The target, a homeobox domain-containing protein from a nematode (possibly a single domain of it): MIIQMKQHLSYREDHIVCICEALFQSRDYIGLCKFFDYLSGYDCKKIKHASVLRAHLLYLLIKQRFNDVYHIIENCAFEPQYHSELQDIWWQAHYSELEQTRRKPLGAVEKYRLRKRFPPPFTIWDGQETIYSFKENARKVLTACYSANQYPSAKEKRLIAEKTNLSFLQVSNWFKNRRQRAKSSSTHAHND

The starting binder, a nanobody numbered sequentially along its chain: QVQLVESGGGSVQAGGSLRLSCAASGKTFFFQLYGWFRQAPGKEREGVAALLQSDLKTYYADSVKGRFTVSLDNAKNTVYLQMNSLKPEDTALYYCAARDGILAGWSEASDYDYWGQGTQVTVSA

This is the structural model for those sequences.
């Protein structure tokens, strides 16, 4: 089925959402690629709906655009109901990227090691931290601060909390969990 | 996890045809490379054909090219192997296999994560 989205700029956002959800649920990969190739000149990234983002992520996986997959997952908010499938997408991107680089498939042990090395970001985490609610702005601030200093002082944490409208405890737990997910070893880093 | 169940095996005379089916089930969020493998008694398991779910591109061993056709019914999530002009040397236990994602090669059994139990194909002279 050929979808001619470029000829009908009057397509409403809710129609795009429905098309994306249908393509995602049916795993119609050929239709998915045709749809997003058609939208290449249309900025669908402005549509922050989970159905559009999830379909877009599958498209990016097929196109082997792994850094774009990581960027979307790390910088968008997703409802908890999607976290399991997005974790699968996150893991598959890491597996495929390494397989592409070394040109050999990964065995089960290697996949397990990658899952430990690259834990899911907090945007799709459904562990005990899933009760955290983060706005896109807060996510950007936290990520920037982590890149600069993985072990912020109590003063720094209070400043981050103020900038993000989060509690001190929420900020402190975010850094703790981020360090745990970033490490592949059993090295324990303590703060406070 | 992906589960694979083959069917359609049996006995046929040389020159005949058989169609194997592989029903895939289970939770998956990523497209598959589906492979058909075969193992004759006393021989190594060898790749026969494969199909990439994302674009329906197909791959064939030289020994079966032109005689075998792999296809996919997306609605039923079922992979088929149509085997025509069968020869006694096609006699083997045929396996369906799958792996997630894109891979440079298609024919190495060790590259596949999910396997069916196999279905016997016997071709009489």
């Amino acid at each position: 089925m050929i979808i001619q989205m470029k000829q009908h700029l009057s397509y409403r956002e809710d129609h795009i959402v429905c098309i994306c959800e249908a393509l995602f649920q049916s795993r119609d990969y050929i239709g998915l690629c045709k749809f997003f190739d058609y939208l290449s000149g249309y900025d669908c990234k402005k549509i922050k709906h989970a159905s559009v983002l999830r379909a877009h992520l599958l498209y990016l996986l097929i196109k082997q655009r792994f850094n774009d997959v990581y960027h979307i997952i790390e910088n968008c908010a997703f409802e908890p109901q999607y976290h399991s499938e997005l974790q699968d997408i996150w893991w598959q991107a890491h597996y495929s990227e390494l397989e592409q680089t070394r040109r050999k498939p990964l065995g089960a042990v290697e996949k397990y090691r990658l899952r430990k090395r690259f834990p899911p970001p907090f945007t799709i985490w459904d562990g005990q931290e899933t009760i955290y609610s983060f706005k896109e702005n807060a996510r950007k601030v936290l990520t920037a601060c982590y890149s600069a200093n993985q072990y912020p002082s109590a003063k720094e944490k209070r400043l981050i909390a103020e900038k993000t409208n989060l509690s001190f405890l929420q900020v402190s737990n975010w850094f703790k969990n981020r360090r745990q997910r970033a490490k592949s070893s059993s090295t324990h880093a303590h703060n406070d | 996890q992906v589960q694979l169940v083959e069917s359609g095996g049996g006995s046929v005379q040389a020159g005949g045809s058989l169609r194997l089916s592989c029903a895939a089930s289970g939770k998956t969020f990523f497209f598959q490379l589906y492979g058909w493998f075969r193992q004759a008694p006393g021989k190594e398991r060898e790749g026969v054909a494969a199909l990439l779910q994302s674009d329906l591109k197909t791959y064939y061993a030289d020994s079966v090219k032109g005689r075998f056709t792999v296809s996919l019914d997306n609605a039923k999530n079922t992979v088929y192997l149509q085997m025509n002009s069968l020869k006694p040397e096609d006699t083997a236990l045929y396996y369906c296999a799958a792996r997630d994602g894109i891979l440079a090669g298609w024919s190495e059994a060790s590259d596949y994560d999910y396997w069916g139990q196999g279905t016997q194909v016997t071709v009489s002279a």

The site lay mostly on the target's helices. The binder's CDR1 and CDR2 covered a hydrophobic patch formed by target Y29, I30, L61 and I62, with CDR1 also reaching R27, E85, D88 and Q92. CDR3 touched the target's loop residues Q64 and P105 and made salt bridges to its E99 and K111. All structures and binding changes here are a computational model's predictions, not observations. Each step mutated the incumbent, the best design so far, and was compared with it.

The first step, F31->I in CDR1, was disfavored by the calculation. The binder's F31 had rested against target Y29 and I62, with its backbone hydrogen-bonded to Y29. The variant could not be placed reliably, perhaps because isoleucine covered that patch less well than a flat ring.

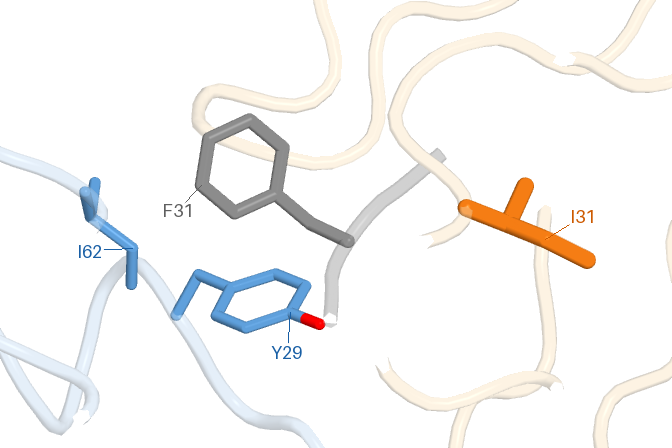
F31->I beside target Y29 and I62, with the old side chain gray, the new one orange and target residues blue. Dashes in these pictures mark polar contacts in a single prediction; the text goes by what most predictions agree on, which may be fewer bonds.

With S54->D in CDR2, predicted binding was weaker. The serine had touched target I62, and the variant's position was uncertain. A carboxylate is costly to bury against a hydrocarbon side chain, which may explain this.

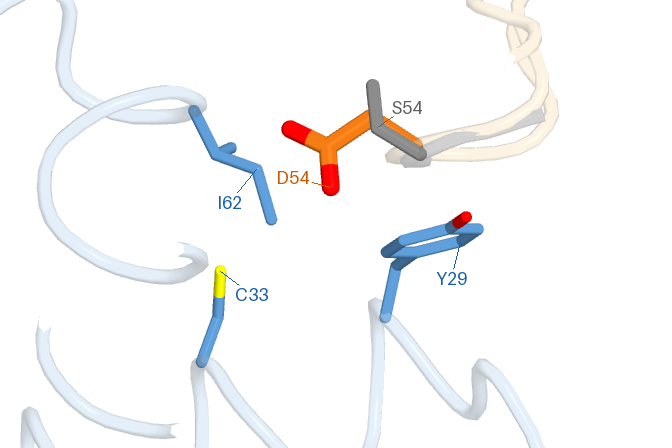
S54->D laid onto the earlier pose, with target Y29, C33 and I62.

D113->E in CDR3 was predicted to stabilize the complex and was carried forward. The salt bridge to target K111 survived, and the binder's D100 joined it. Farther away, binder K27 paired with target D88 and binder N77 hydrogen-bonded to target R27. Binder F29 left target E85 and D88, and binder F31 left target Y29. Glutamate's extra methylene may have let the nanobody settle differently while keeping its charge pair.

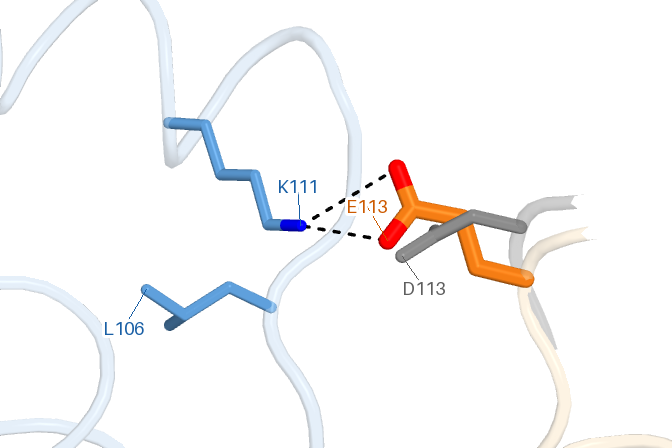
D113->E with target L106 and K111.

F31->I, repeated on this incumbent, left predicted binding about the same. Neither side chain held a lasting contact here, while binder N74 gained a backbone hydrogen bond with target R27. The ring apparently mattered only when the pose brought it against the target.

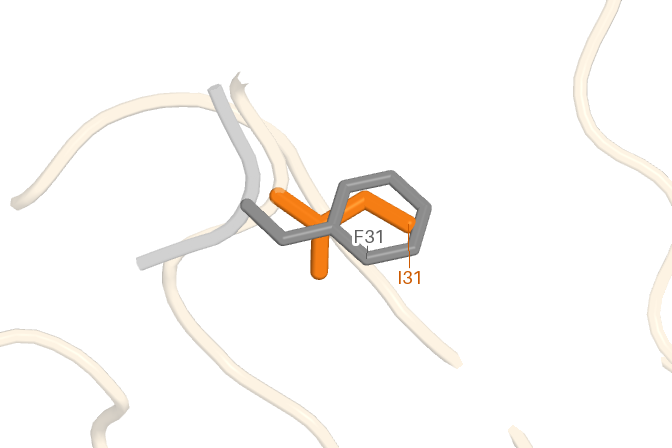
F31->I, with no target residue near enough to draw.

The S54->W variant was expected to be a weaker binder. Serine had only grazed target Y29, I30 and I62, whereas tryptophan lay against Y29 and I62, and binder I102 gained contact with target Q64. These added contacts did not explain the loss, though the indole may have been too bulky.

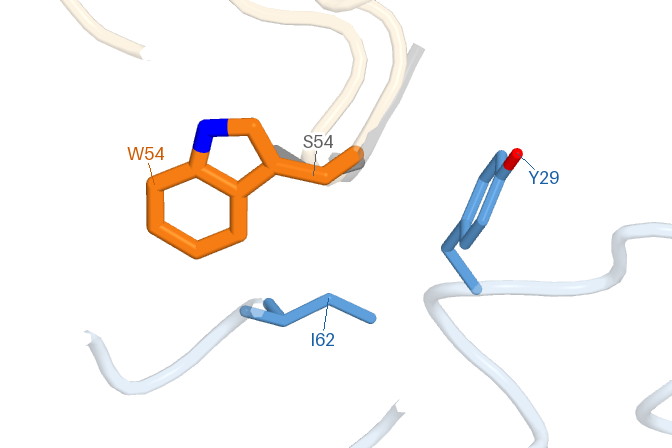
S54->W with target Y29 and I62.

S54->N + L103->F was strongly disfavored by the calculation. The binder's L103, in CDR3, had nestled against target E99, R103, K104 and P105, and no dependable binding mode emerged for the variant. A rigid ring might fit that loop poorly, but the asparagine could equally have been responsible.

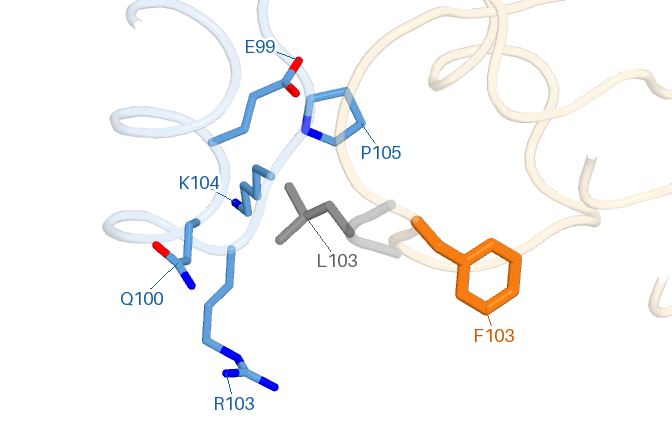
L103->F with target E99, Q100, R103, K104 and P105.

Predicted binding was much weaker with D100->E + G101->K. The binder's D100 had paired with target K111, and its G101 had skimmed target Q92 and S96. The variant's placement was unresolved. Lysine added bulk and positive charge near K111, although the lengthened acid may also have contributed.

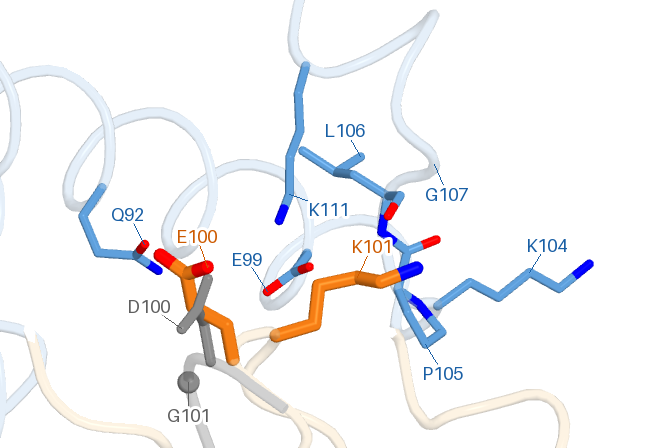
D100->E + G101->K laid onto the earlier pose, with target Q92, E99, K104, P105, L106, G107 and K111.

I102->G was predicted to destabilize the complex greatly. The isoleucine had only brushed target Q64, yet without it the model found no convincing arrangement. So light a contact hardly accounted for this; the side chain may have supported the shape of CDR3, which glycine would loosen.

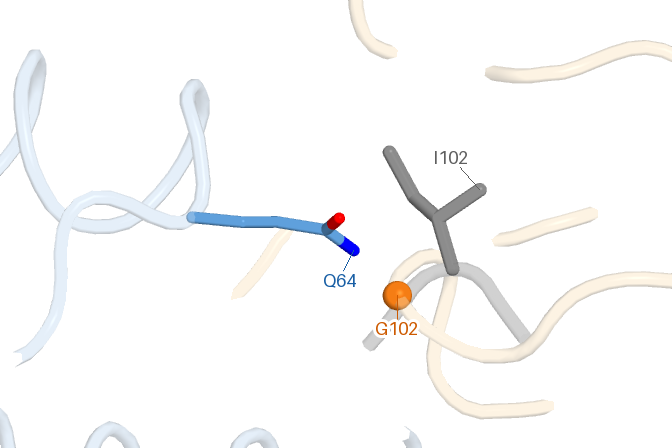
I102->G with target Q64.

The calculation favored S54->V, which became the incumbent. Valine sat against target Y29 and I62, where serine had made only glancing contact. CDR1 rearranged too: binder F31 met target Y29 and L61, binder F30 moved from target L61 to L58, and binder F29 lost target R27 and L58. A compact nonpolar group seemed to suit this spot better than a charge or a large ring.

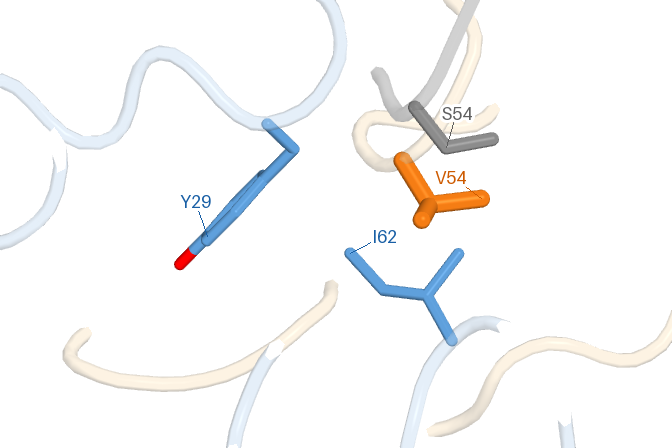
S54->V with target Y29 and I62.

V54->S + G101->K was expected to give a far weaker binder. It removed valine's contacts with target Y29 and I62 and put lysine where glycine had grazed target Q92 and E99. No reliable complex was found. Since the previous incumbent had tolerated S54 and differed from this variant only at position 101, lysine was the likely main cause.

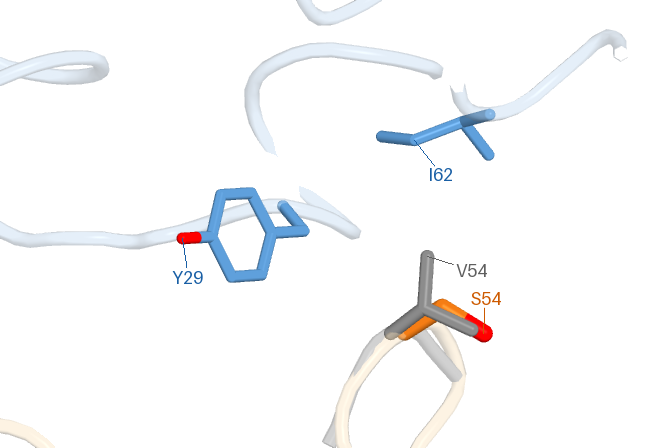
V54->S laid onto the earlier pose, with target Y29 and I62.

Predicted binding was stronger with I102->L + G105->V, and both were carried forward. Like isoleucine, leucine made only light contacts, now with target L61, I62, S96 and Q100. The new valine leaned on target P105, which glycine had not steadily reached. Binder L103 also gained target R103 and K104, and binder F29 regained target D88. Better seating of CDR3 was plausible, but this step could not separate the mutations.

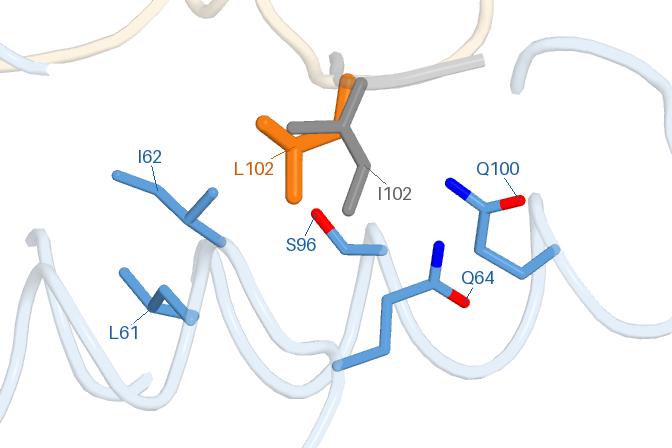
I102->L with target L61, I62, Q64, S96 and Q100.

G101->D was heavily disfavored by the calculation. Glycine had just reached target Q92, and the aspartate variant could not be positioned with confidence. With both charges faring badly here, the position probably lacked room for these side chains or needed glycine's backbone flexibility.

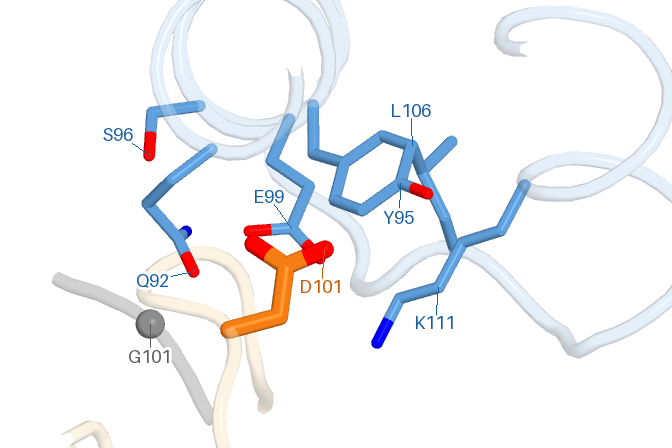
G101->D laid onto the earlier pose, with target Q92, Y95, S96, E99, L106 and K111.

F30->H + R99->K was predicted to be strongly destabilizing. Binder F30 had pressed against target L58 and I89, and binder R99 against target P105. The variant had no well-defined pose. Histidine is polar for such a hydrophobic recess, and lysine lacks arginine's flat guanidinium group, so either could have contributed.

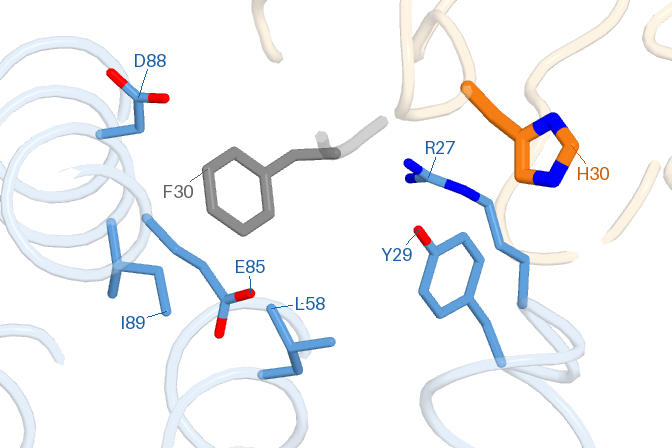
F30->H laid onto the earlier pose, with target R27, Y29, L58, E85, D88 and I89.

V105->E made no appreciable difference to predicted binding, so valine stayed. Glutamate gave up the contact with target P105 and only brushed target R103, without forming a salt bridge. This suggested a tolerant position at the rim of the interface.

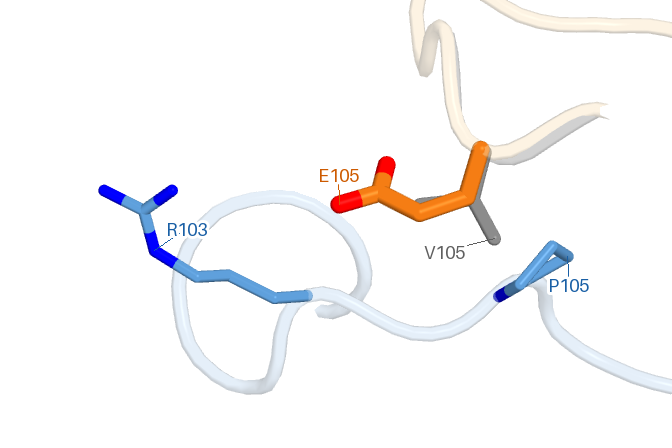
V105->E with target R103 and P105.

For Q53->Y + V54->N, predicted binding was far weaker. Both original CDR2 residues had touched target Y29, and valine had also touched target I62. The variant's binding mode was uncertain. Tyrosine may have crowded Y29, or asparagine's amide may have suited the nonpolar surface poorly; neither was tested alone.

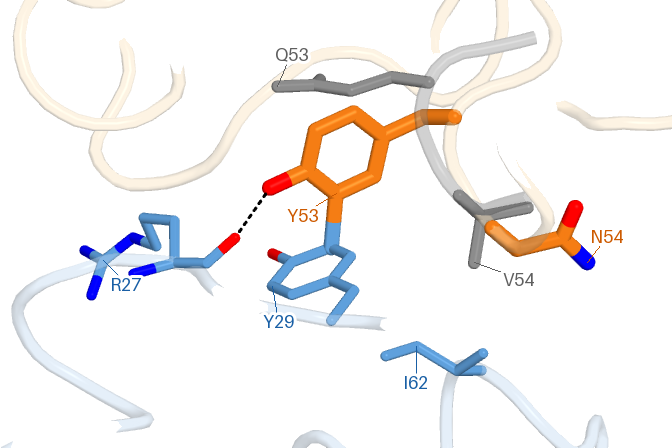
Q53->Y + V54->N with target R27, Y29 and I62.

The F30->L + R99->F variant was expected to be a much weaker binder. It replaced the residues lying against target L58, I89 and P105, and yielded no trustworthy placement. Nonpolar side chains were apparently not enough, but whether the lost ring or the lost arginine mattered more remained open.

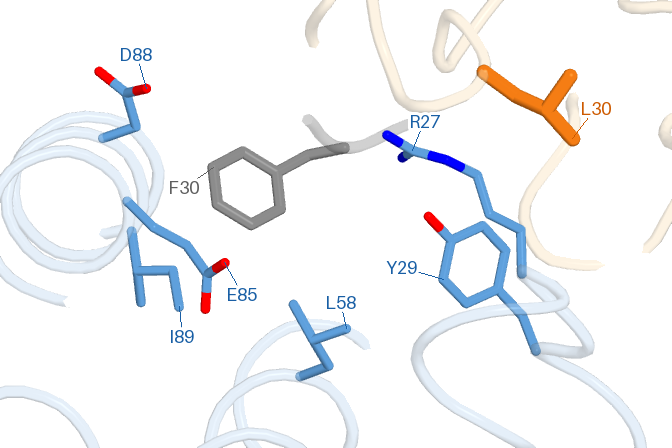
F30->L laid onto the earlier pose, with target R27, Y29, L58, E85, D88 and I89.

D100->W + L103->R was disfavored by the calculation. Tryptophan lay against target Q92, where aspartate had only skimmed Q92 and K111, and CDR1 gained some contacts while losing target D88. The new arginine, however, kept none of leucine's hold on target R103, K104 and P105. Repulsion from that basic loop was a plausible cause, though removing an acid near target K111 may also have hurt.

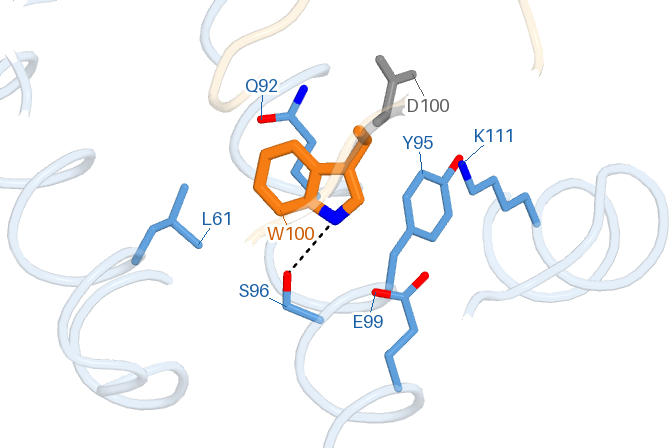
D100->W with target L61, Q92, Y95, S96, E99 and K111.

V54->S + L102->I was predicted to stabilize the complex and was kept. Serine retained target I62 but lost Y29, while isoleucine settled against target Q64, F66 and S96, more closely than leucine had met its neighbors. Binder F31 gained target L58, binder L103 gained target E99, and binder N74 hydrogen-bonded to the backbone of target R27, although binder V105 left target P105. Both mutations restored starting residues, suggesting that a side chain's value depended on the rest of the design.

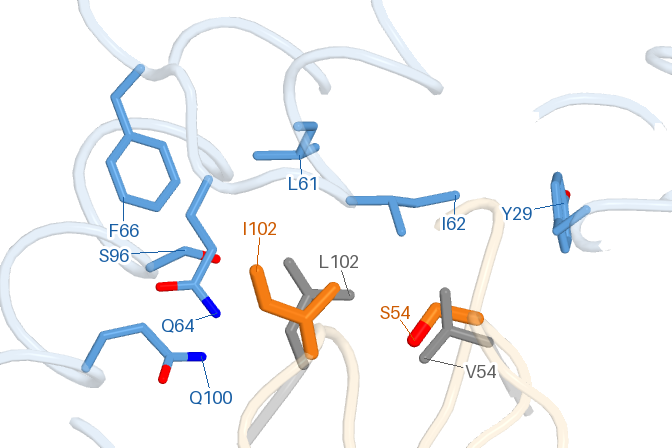
L102->I + V54->S with target Y29, L61, I62, Q64, F66, S96 and Q100.

That last incumbent was the best design overall: QVQLVESGGGSVQAGGSLRLSCAASGKTFFFQLYGWFRQAPGKEREGVAALLQSDLKTYYADSVKGRFTVSLDNAKNTVYLQMNSLKPEDTALYYCAARDGILAVWSEASDYEYWGQGTQVTVSA

It differed from the start only by G105->V + D113->E, yet was expected to be a far stronger binder, with a confidently modelled interface. Because it differed from the earlier D113->E incumbent only by V105, the valine appeared to help, perhaps by stiffening CDR3 rather than by direct contact.

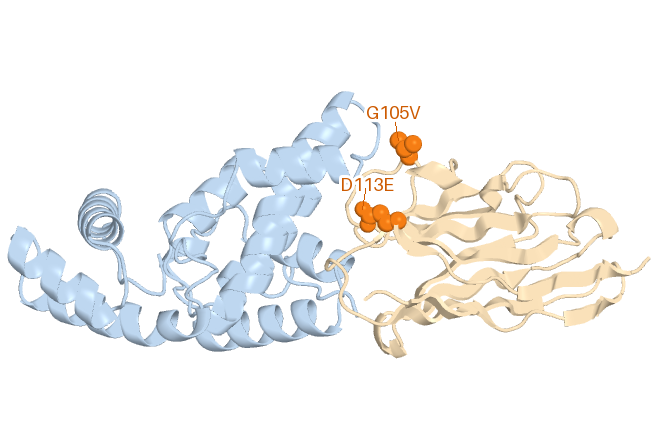
The final complex, with the target pale blue, the binder pale orange and the side chains that differ from the start as orange spheres.

For this target, the predictions favored aromatic cover of the helical patch. Binder F29, F30 and F31 together spanned target F24, Y29, L58, L61, I62 and I89, with Q53 and L56 alongside. Binder position 54 did best with a small, uncharged residue, serine or valine depending on context.

In CDR3, they favored glycine at 101, a branched hydrophobic residue at 102 facing target Q64, F66 and S96, and leucine at 103 against the target's R103 to P105 loop. Binder R99 and D111 also rested on that proline, while binder position 105 accepted valine or glutamate. Salt bridges flanked the interface, from binder E113 to target K111 and from binder K27 to target D88.

The predictions argued against aspartate or tryptophan at binder position 54, a charged side chain at 101 and glycine at 102. They also discouraged replacing F30, Q53, R99, D100 or L103, although that evidence came only from paired mutations.